# An antibody Fv against a Rhodomicrobium helix-turn-helix protein

How can an antibody cover a surface where small nonpolar side chains sit beside long, charged ones? Shielding the former from water helps, but burying a charge without a partner is costly. This was the problem posed by a patch of helices and loops on a helix-turn-helix domain protein from Rhodomicrobium. All structures and binding outcomes described here came from a structure prediction model, not from experiments.

Target: MPDKSLSSETSPAEPPKRKRALPVLAKKRAPDSQPEREIFARNLRKSRIDAGLSQRELAAVTGIAQAHISELENAMHNVCIDTMVKLAQAMRKPLFQMFQP

Starting design: VH: EVQLQQSGAELVRPGALVKLSCKASGFTSTNDFLHWVKQRPEQGLELIGWIWLVSGYAIYDPKFQDKASITADTSSNTAYLQLSSLTSEDTAVYYCAREDPDMKGYWGQGTTLTVSS VL: DIKMTQSPSSMSASLGESVTITCKASRDISSYLSWYQQKPWKSPKTLIYYTDNLEDGVPSRFSGSGSGQDYSLTISSLESDDTATYYCLQLFRAQITFGSGTKLELK

Folding the sequences together gives this model.
Amino acid sequence: MPDKSLSSETSPAEPPKRKRALPVLAKKRAPDSQPEREIFARNLRKSRIDAGLSQRELAAVTGIAQAHISELENAMHNVCIDTMVKLAQAMRKPLFQMFQP
Amino acid sequence: EVQLQQSGAELVRPGALVKLSCKASGFTSTNDFLHWVKQRPEQGLELIGWIWLVSGYAIYDPKFQDKASITADTSSNTAYLQLSSLTSEDTAVYYCAREDPDMKGYWGQGTTLTVSS
Amino acid sequence: DIKMTQSPSSMSASLGESVTITCKASRDISSYLSWYQQKPWKSPKTLIYYTDNLEDGVPSRFSGSGSGQDYSLTISSLESDDTATYYCLQLFRAQITFGSGTKLELK
Repeated sequence: MPDKSLSSETSPAEPPKRKRALPVLAKKRAPDSQPEREIFARNLRKSRIDAGLSQRELAAVTGIAQAHISELENAMHNVCIDTMVKLAQAMRKPLFQMFQP
Repeated sequence: EVQLQQSGAELVRPGALVKLSCKASGFTSTNDFLHWVKQRPEQGLELIGWIWLVSGYAIYDPKFQDKASITADTSSNTAYLQLSSLTSEDTAVYYCAREDPDMKGYWGQGTTLTVSS
Repeated sequence: DIKMTQSPSSMSASLGESVTITCKASRDISSYLSWYQQKPWKSPKTLIYYTDNLEDGVPSRFSGSGSGQDYSLTISSLESDDTATYYCLQLFRAQITFGSGTKLELK
């Protein structure tokens, strides 16, 4: 289910924050930033620069707003799988390479 | 079973505009790149540019930025190369080439363009 | 703007010999390289994609290798049908570039 603002990040709504005696364990399992977001962000920036594309050029090729590409490269927001696939395909990268450390 | 069928030979006068086509059939991938390549008589291959079929956005080699326009019509599986302000330097064979997600390349048969006064 | 330096520009070889054509990129292209064959008066034909994957229908005497900046096409046991010009192409940068070609003739 998408967030109500544009791709913004979460955690937590009414969430259900403190439901149990184990909030510490739940916190260990649901941090705000996922390592995968940071790995994707780093590989997106590296792949774009390697392809010789500015953020504006990648935006033009993909139809994704340049500001959104900038946010993704700084791991500032969630990214849906369709957006990740589109970005990777535009740079001739299989998606799994975008998640290599 | 995949095929790229290019439009027929063109004989045109200097200053004219021409639009060449490349119709694809048998391809199942939707995220292919379509390239246009120029070859003057007894010369090597030059990239004009390419279009990503997902977005319809084209990127051009700087030498062709003011000469060429690349478009695609996904409903007819056809890509186009438009060349403007034709001169004798534009006399060449023009190829389309389609690149699938694995980087396999498939080539059309070529279209001969002759610019003659 | 990756320059592809292809060598040699032309060569002659005898039936049954092996030859190697090289392509050097001006920077690392991470195996994003393909090889094409163009026979006289014909359109180009893909031989090898992504450095070493043989296109369907291409004889196994064609092989590709390389990494980084340095790539090779090897043709073993040359046949008369191999008379052609061979091109490399890099697909690593958005500005895609061809090598200048290697014209192979049999003696």

Numbering is sequential along each chain. Antibody residues carry VH or VL, and unlabelled residues belong to the target. Each round mutated the template, meaning the best design up to that point.

At the start, VH Trp52 lay against Val61, Thr62, Lys86, Gln89 and Ala90. Both antibody chains met at Arg92, while CDR-L3 ran along Asp50, Ala51 and Leu53.

## CDR-L3 and the heavy-chain contacts

Round 1 introduced VH E99W with VL R93L and scored far below the template. VH Glu99 had formed a salt bridge with Arg92, and VL Arg93 had rested on Ala51. The variant could not be placed reliably on the target. Removing the arginine's charge partner was a plausible cause, although the two mutations were not separated.

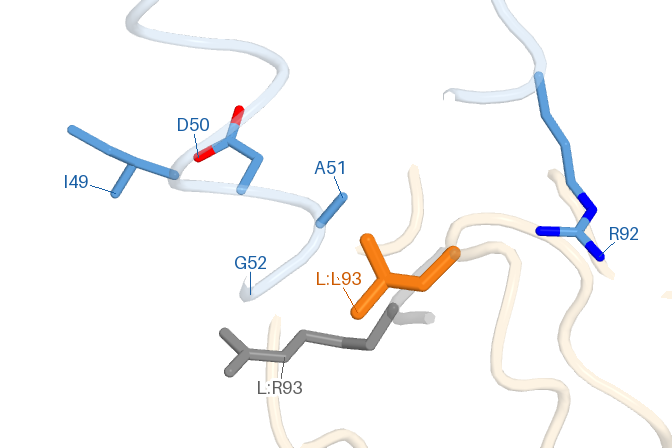
VL R93L, overlaid on the earlier pose near Asp50, Ala51 and Arg92, with the old side chain gray, the new one orange and target residues blue. In every panel, a dashed line is a polar contact in that particular model; the text goes by what most predictions agree on, which may be fewer bonds.

In round 2, VH W52Y with VL A94G was computed to be strongly unfavorable. VH Tyr52 kept only Val61 from the tryptophan's broad footprint. VL Gly94 preserved a backbone hydrogen bond with Ala51 but lost the alanine's contact with Leu53. The antibody shifted, making some new contacts while loosening others around Arg92. Either mutation could have contributed.

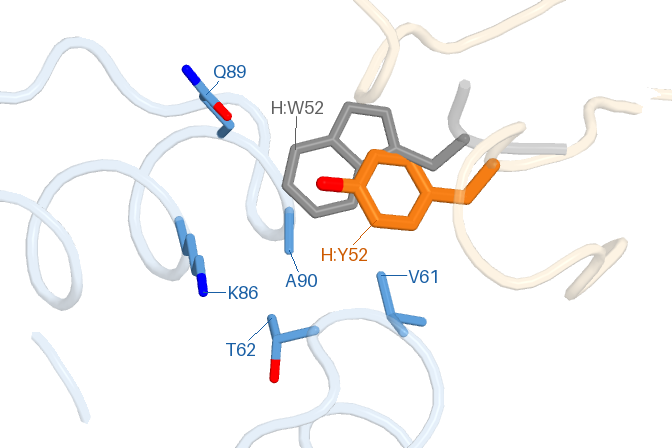
VH W52Y beside Val61, Thr62, Lys86, Gln89 and Ala90.

Round 3, VL F92L in CDR-L3, scored above the template and replaced it. Leucine lay against Asp50 as phenylalanine had, but VH Met103 now reached Arg92 and VL Arg93 reached Gly52. The smaller side chain may have let neighboring residues settle closer to the target.

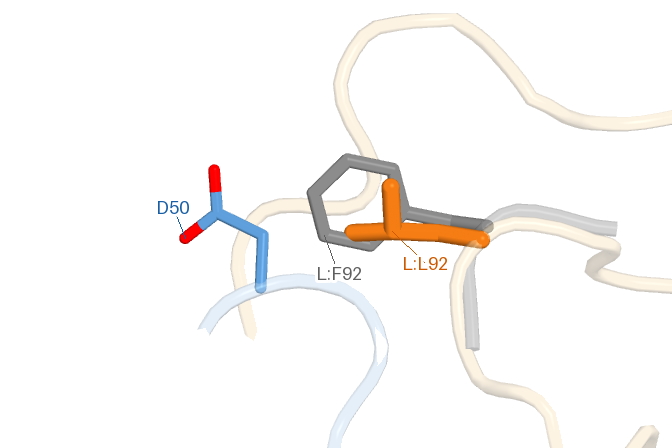
VL F92L next to Asp50.

## The residues around Arg92

VH F33H, in round 4, was computed to be unfavorable. This CDR-H1 phenylalanine had covered Ala90 and Arg92. Histidine stayed on Arg92 but traded the packing on Ala90 for a hydrogen bond to its backbone, and VL Arg93 left Gly52. Because a polar group gives up water to form such a bond, the exchange may have repaid less than it cost.

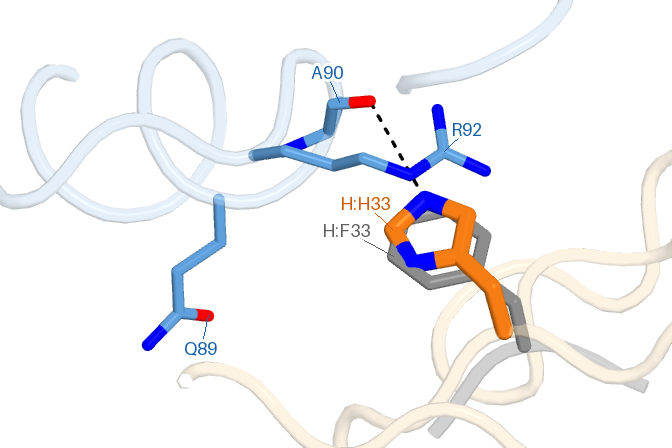
VH F33H with Gln89, Ala90 and Arg92.

Round 5 tried VH F33Y, which fell far below the template. Tyrosine retained Arg92 and hydrogen-bonded to the Gln89 backbone, but no longer packed on Ala90. Accommodating the added hydroxyl may have drawn the ring off this small nonpolar surface.

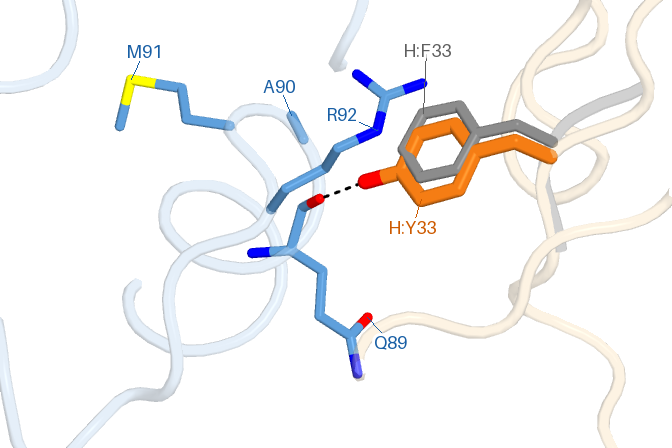
VH F33Y alongside Gln89, Ala90, Met91 and Arg92.

The CDR-L3 mutation VL L91H was computed to be highly unfavorable in round 6. Leucine had pressed against Arg92, whereas histidine only grazed it. VH Met103 also lost that residue, although VH His35 gained a hydrogen bond to it. The arginine's long side chain seemed to need a close-fitting nonpolar neighbor as well as a charge partner.

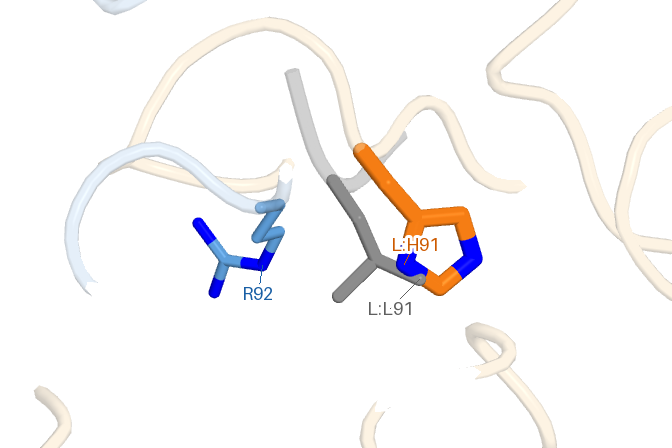
VL L91H facing Arg92.

Round 7 combined VH F33Y with VL Y32F and scored far below the template. VH Tyr33 hydrogen-bonded to the backbones of Gln89 and Ala90, again without packing on Ala90. In CDR-L1, VL Phe32 lay on Arg92 and Lys93 but lacked the tyrosine's bond to the Arg92 backbone, while VL Tyr50 gained a bond to Gln97. Since VH F33Y alone had already caused a large drop, the effect of VL Y32F remained unclear.

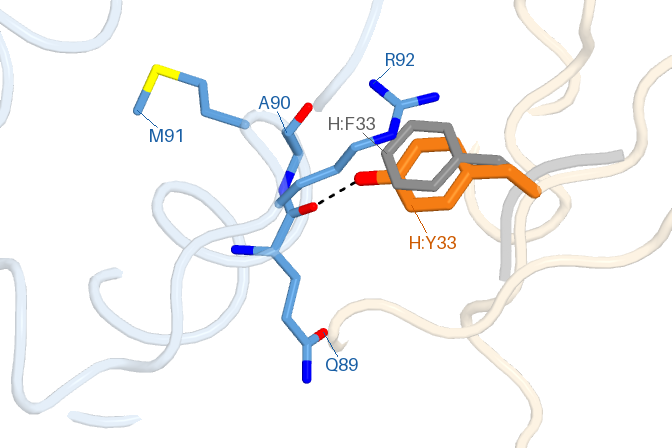
VH F33Y near Gln89, Ala90 and Arg92, with the old binder overlaid on the new pose.

## The nonpolar patches at Val61 and Leu53

In round 8, VH N31G/S55G was computed to be favorable and became the template. VH Asn31 had touched Gln89, and VH Ser55 had hydrogen-bonded to the Val61 backbone. The glycines made little contact themselves, but their surroundings changed. VH Gly56 and VH Tyr57 formed backbone-to-backbone hydrogen bonds with Val61 and Ala60, respectively, and VH Trp50 packed on Val61 as VH Tyr57 left its side chain. Glycine's flexibility may have let CDR-H2 fit the end of this helix, though neither mutation was tested alone.

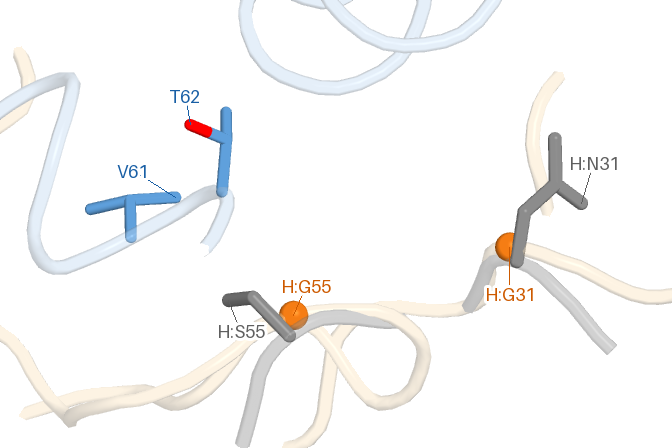
VH N31G/S55G with Val61 and Thr62, the old binder overlaid on the new pose.

Round 9 made VL A94G by itself, and it scored far below the template. Alanine had supplied a backbone bond with Ala51 and a methyl group against Leu53. With glycine, no dependable binding arrangement emerged. Losing that methyl, or loosening the loop, was probably responsible. This mutation might therefore also have been enough to explain round 2.

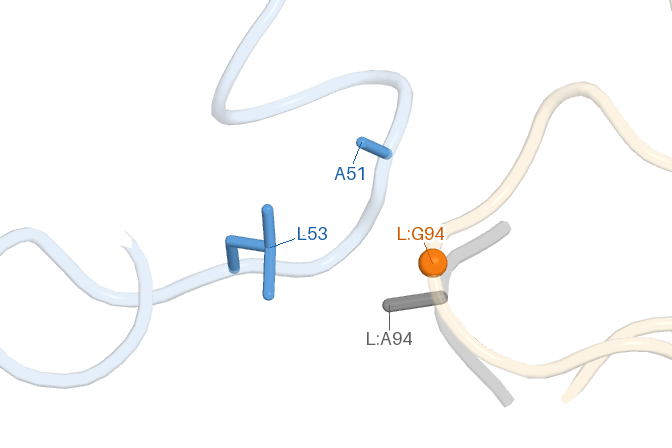
VL A94G overlaid on the earlier pose beside Ala51 and Leu53.

VH W52F scored above the template in round 10 and was carried forward. Phenylalanine gave up Thr62 but held Val61, Lys86, Gln89 and Ala90. The backbones of VH Thr30 and VH Val54 gained hydrogen bonds to Gln89 and Lys86, respectively. The smaller ring apparently covered the nonpolar patch while allowing both loops to approach its polar rim.

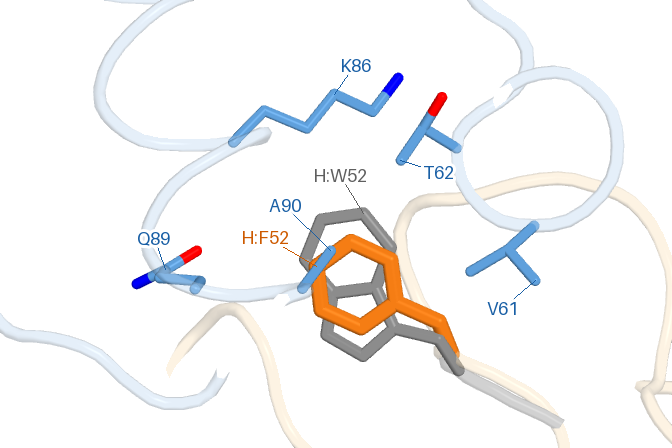
VH W52F among Val61, Thr62, Lys86, Gln89 and Ala90.

## CDR-H2 and neighboring loops

Round 11, VH Y57S/I59M, scored about level with the template, which was retained. Serine preserved both the backbone bond and the packing with Ala60, suggesting that the tyrosine ring was dispensable. Methionine kept the isoleucine's contact with Val61 and also reached Glu57. New hydrogen bonds from VL Tyr32 to Lys93 and from VL Arg93 to the Ile49 backbone brought no net benefit.

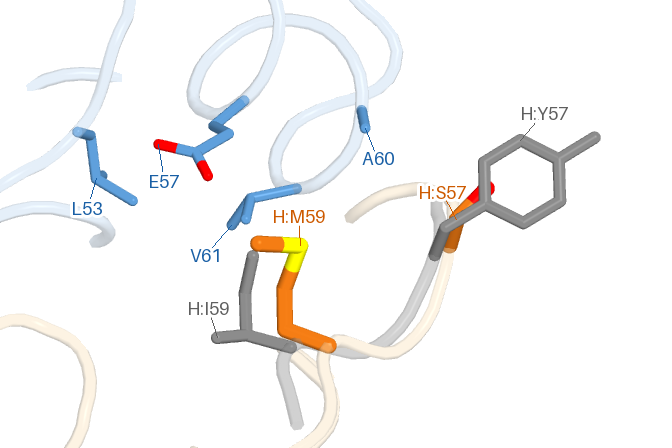
VH Y57S/I59M near Leu53, Glu57, Ala60 and Val61.

VH G56P/Y57L was computed to be unfavorable in round 12. Leucine maintained the Ala60 contacts. Proline packed on Thr62 and Gly63, but the glycine's backbone bond with Val61 disappeared, as expected for a residue with no amide hydrogen to donate. That loss or proline's rigidity may have outweighed the contacts gained by VL Arg93, although the leucine could also have contributed.

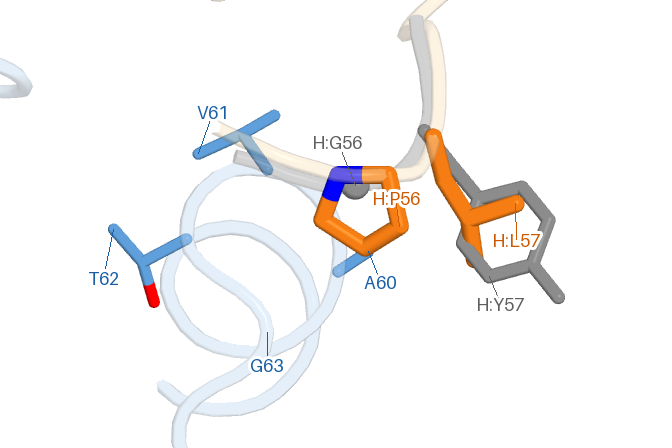
VH G56P/Y57L along Ala60, Val61, Thr62 and Gly63.

Round 13 paired VH F52I/E99G and landed far below the template, with no trustworthy placement on the target. It removed both the ring spanning Val61 and Ala90 and the salt bridge to Arg92. Either loss could have been decisive.

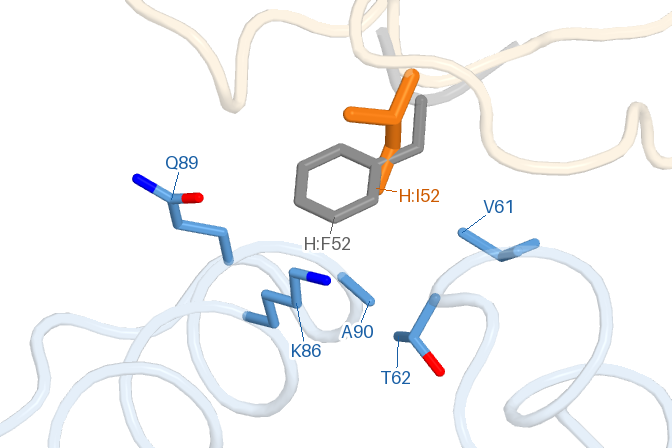
VH F52I with Val61, Thr62, Lys86, Gln89 and Ala90.

For round 14, VH F52L/G55A was computed to be strongly unfavorable. Leucine reached Val61 and Ala90 but not Lys86 or Gln89, while alanine, like glycine, only brushed the target. The backbone bonds made by VH Thr30, VH Val54 and VH Gly56 all vanished. Leucine may have filled the space poorly, or alanine may have restricted the turn.

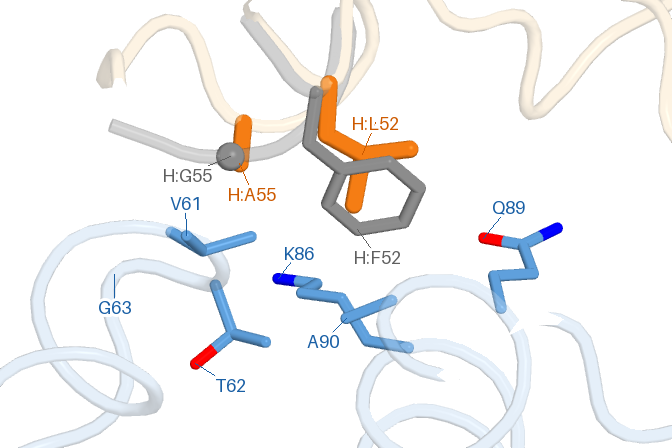
VH F52L/G55A near Val61, Thr62, Gly63, Lys86, Gln89 and Ala90.

Round 15 returned to VH F33H, which scored about the same as the current template and was not adopted. Histidine again bonded to the Ala90 backbone, but this time it preserved the phenylalanine's packing on both Ala90 and Arg92. VH Thr30 lost its bond to Gln89. Together with rounds 4 and 5, this suggested that covering Ala90 mattered more than adding a hydrogen bond.

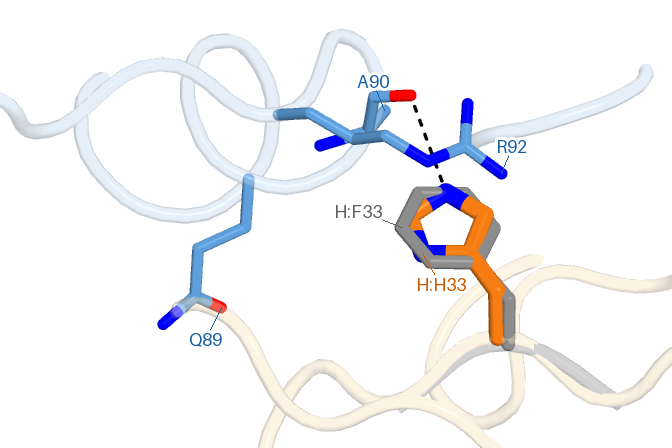
VH F33H beside Gln89, Ala90 and Arg92.

In round 16, VH V54P/Y57T was computed to be roughly neutral, and the template stayed. Proline lost the valine's backbone bond to Lys86 and most of its contact, while threonine still packed on Ala60 and bonded to its backbone. The bond from VH Gly56 to Val61 and the packing of VH Glu99 on Arg92 were also lost. New contacts from VH Phe33 to Gln89 and from VL Arg93 to Ile49 and Gly52 may have compensated. Losing the Val61 bond was thus not always costly.

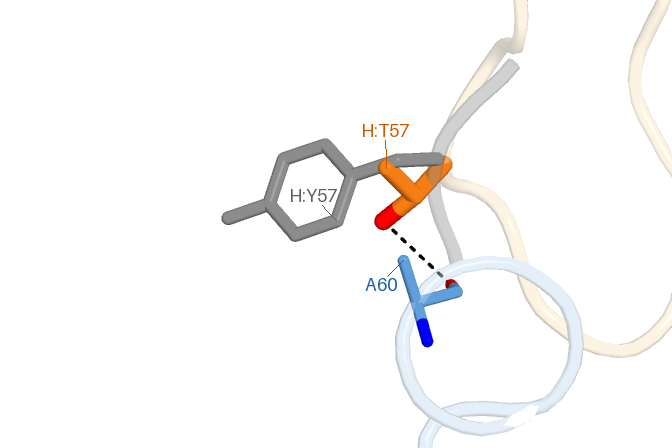
VH Y57T next to Ala60.

VH G56K made no clear difference to the score in round 17 and was not kept. Lysine preserved the backbone bond with Val61 and added contact with Gly63. This position evidently had room for a long side chain but gained little from it.

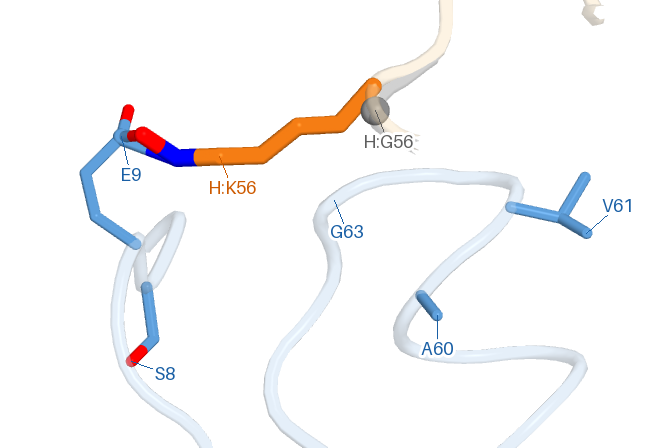
VH G56K with Ala60, Val61 and Gly63, as well as Ser8 and Glu9.

Round 18, VL L91W, scored far below the template. Leucine had packed on Arg92 and bonded to it through its own backbone, whereas the tryptophan variant yielded no reliable complex. The indole was probably too bulky. As with histidine, an aromatic ring was a poor substitute here.

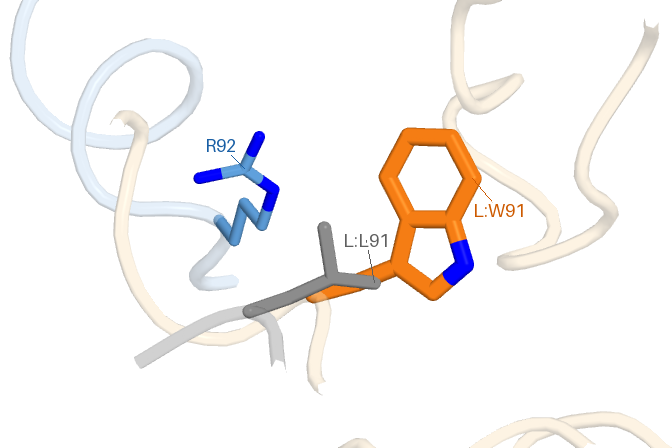
VL L91W overlaid on the earlier pose at Arg92.

## The whole interface

The best design was the round 10 template, carrying VH N31G/W52F/S55G and VL F92L. It scored far above the starting design, and its interface was predicted with confidence.

Final design: VH: EVQLQQSGAELVRPGALVKLSCKASGFTSTGDFLHWVKQRPEQGLELIGWIFLVGGYAIYDPKFQDKASITADTSSNTAYLQLSSLTSEDTAVYYCAREDPDMKGYWGQGTTLTVSS VL: DIKMTQSPSSMSASLGESVTITCKASRDISSYLSWYQQKPWKSPKTLIYYTDNLEDGVPSRFSGSGSGQDYSLTISSLESDDTATYYCLQLLRAQITFGSGTKLELK

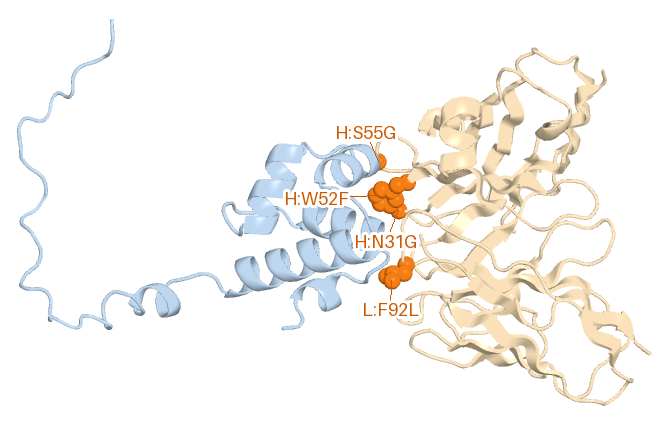
The final complex, with the target pale blue, the binder pale orange and side chains that differ from the start as orange spheres.

The predictions favored enclosing Arg92 with VH Phe33, VH Met103, VL Tyr32 and a nonpolar, moderately sized VL Leu91, with VH Glu99 supplying the opposite charge. That glutamate was only ever replaced alongside another mutation, so its importance remained an inference.

Across Val61 and Ala90, they favored a compact aromatic ring, VH Phe52, with nearby backbone groups bonding to the target. Glycines at VH 31 and 55 helped as a pair, while VH 56 and 57 accepted some quite different side chains. Along Asp50 to Leu53, the preferred residues were leucine at VL 92 and alanine at VL 94.

The clearest things to avoid were tyrosine at VH 33, histidine or tryptophan at VL 91, and glycine at VL 94. Overall, the predictions favored close nonpolar fit supported by backbone hydrogen bonds, and disfavored giving up that fit for an extra polar contact.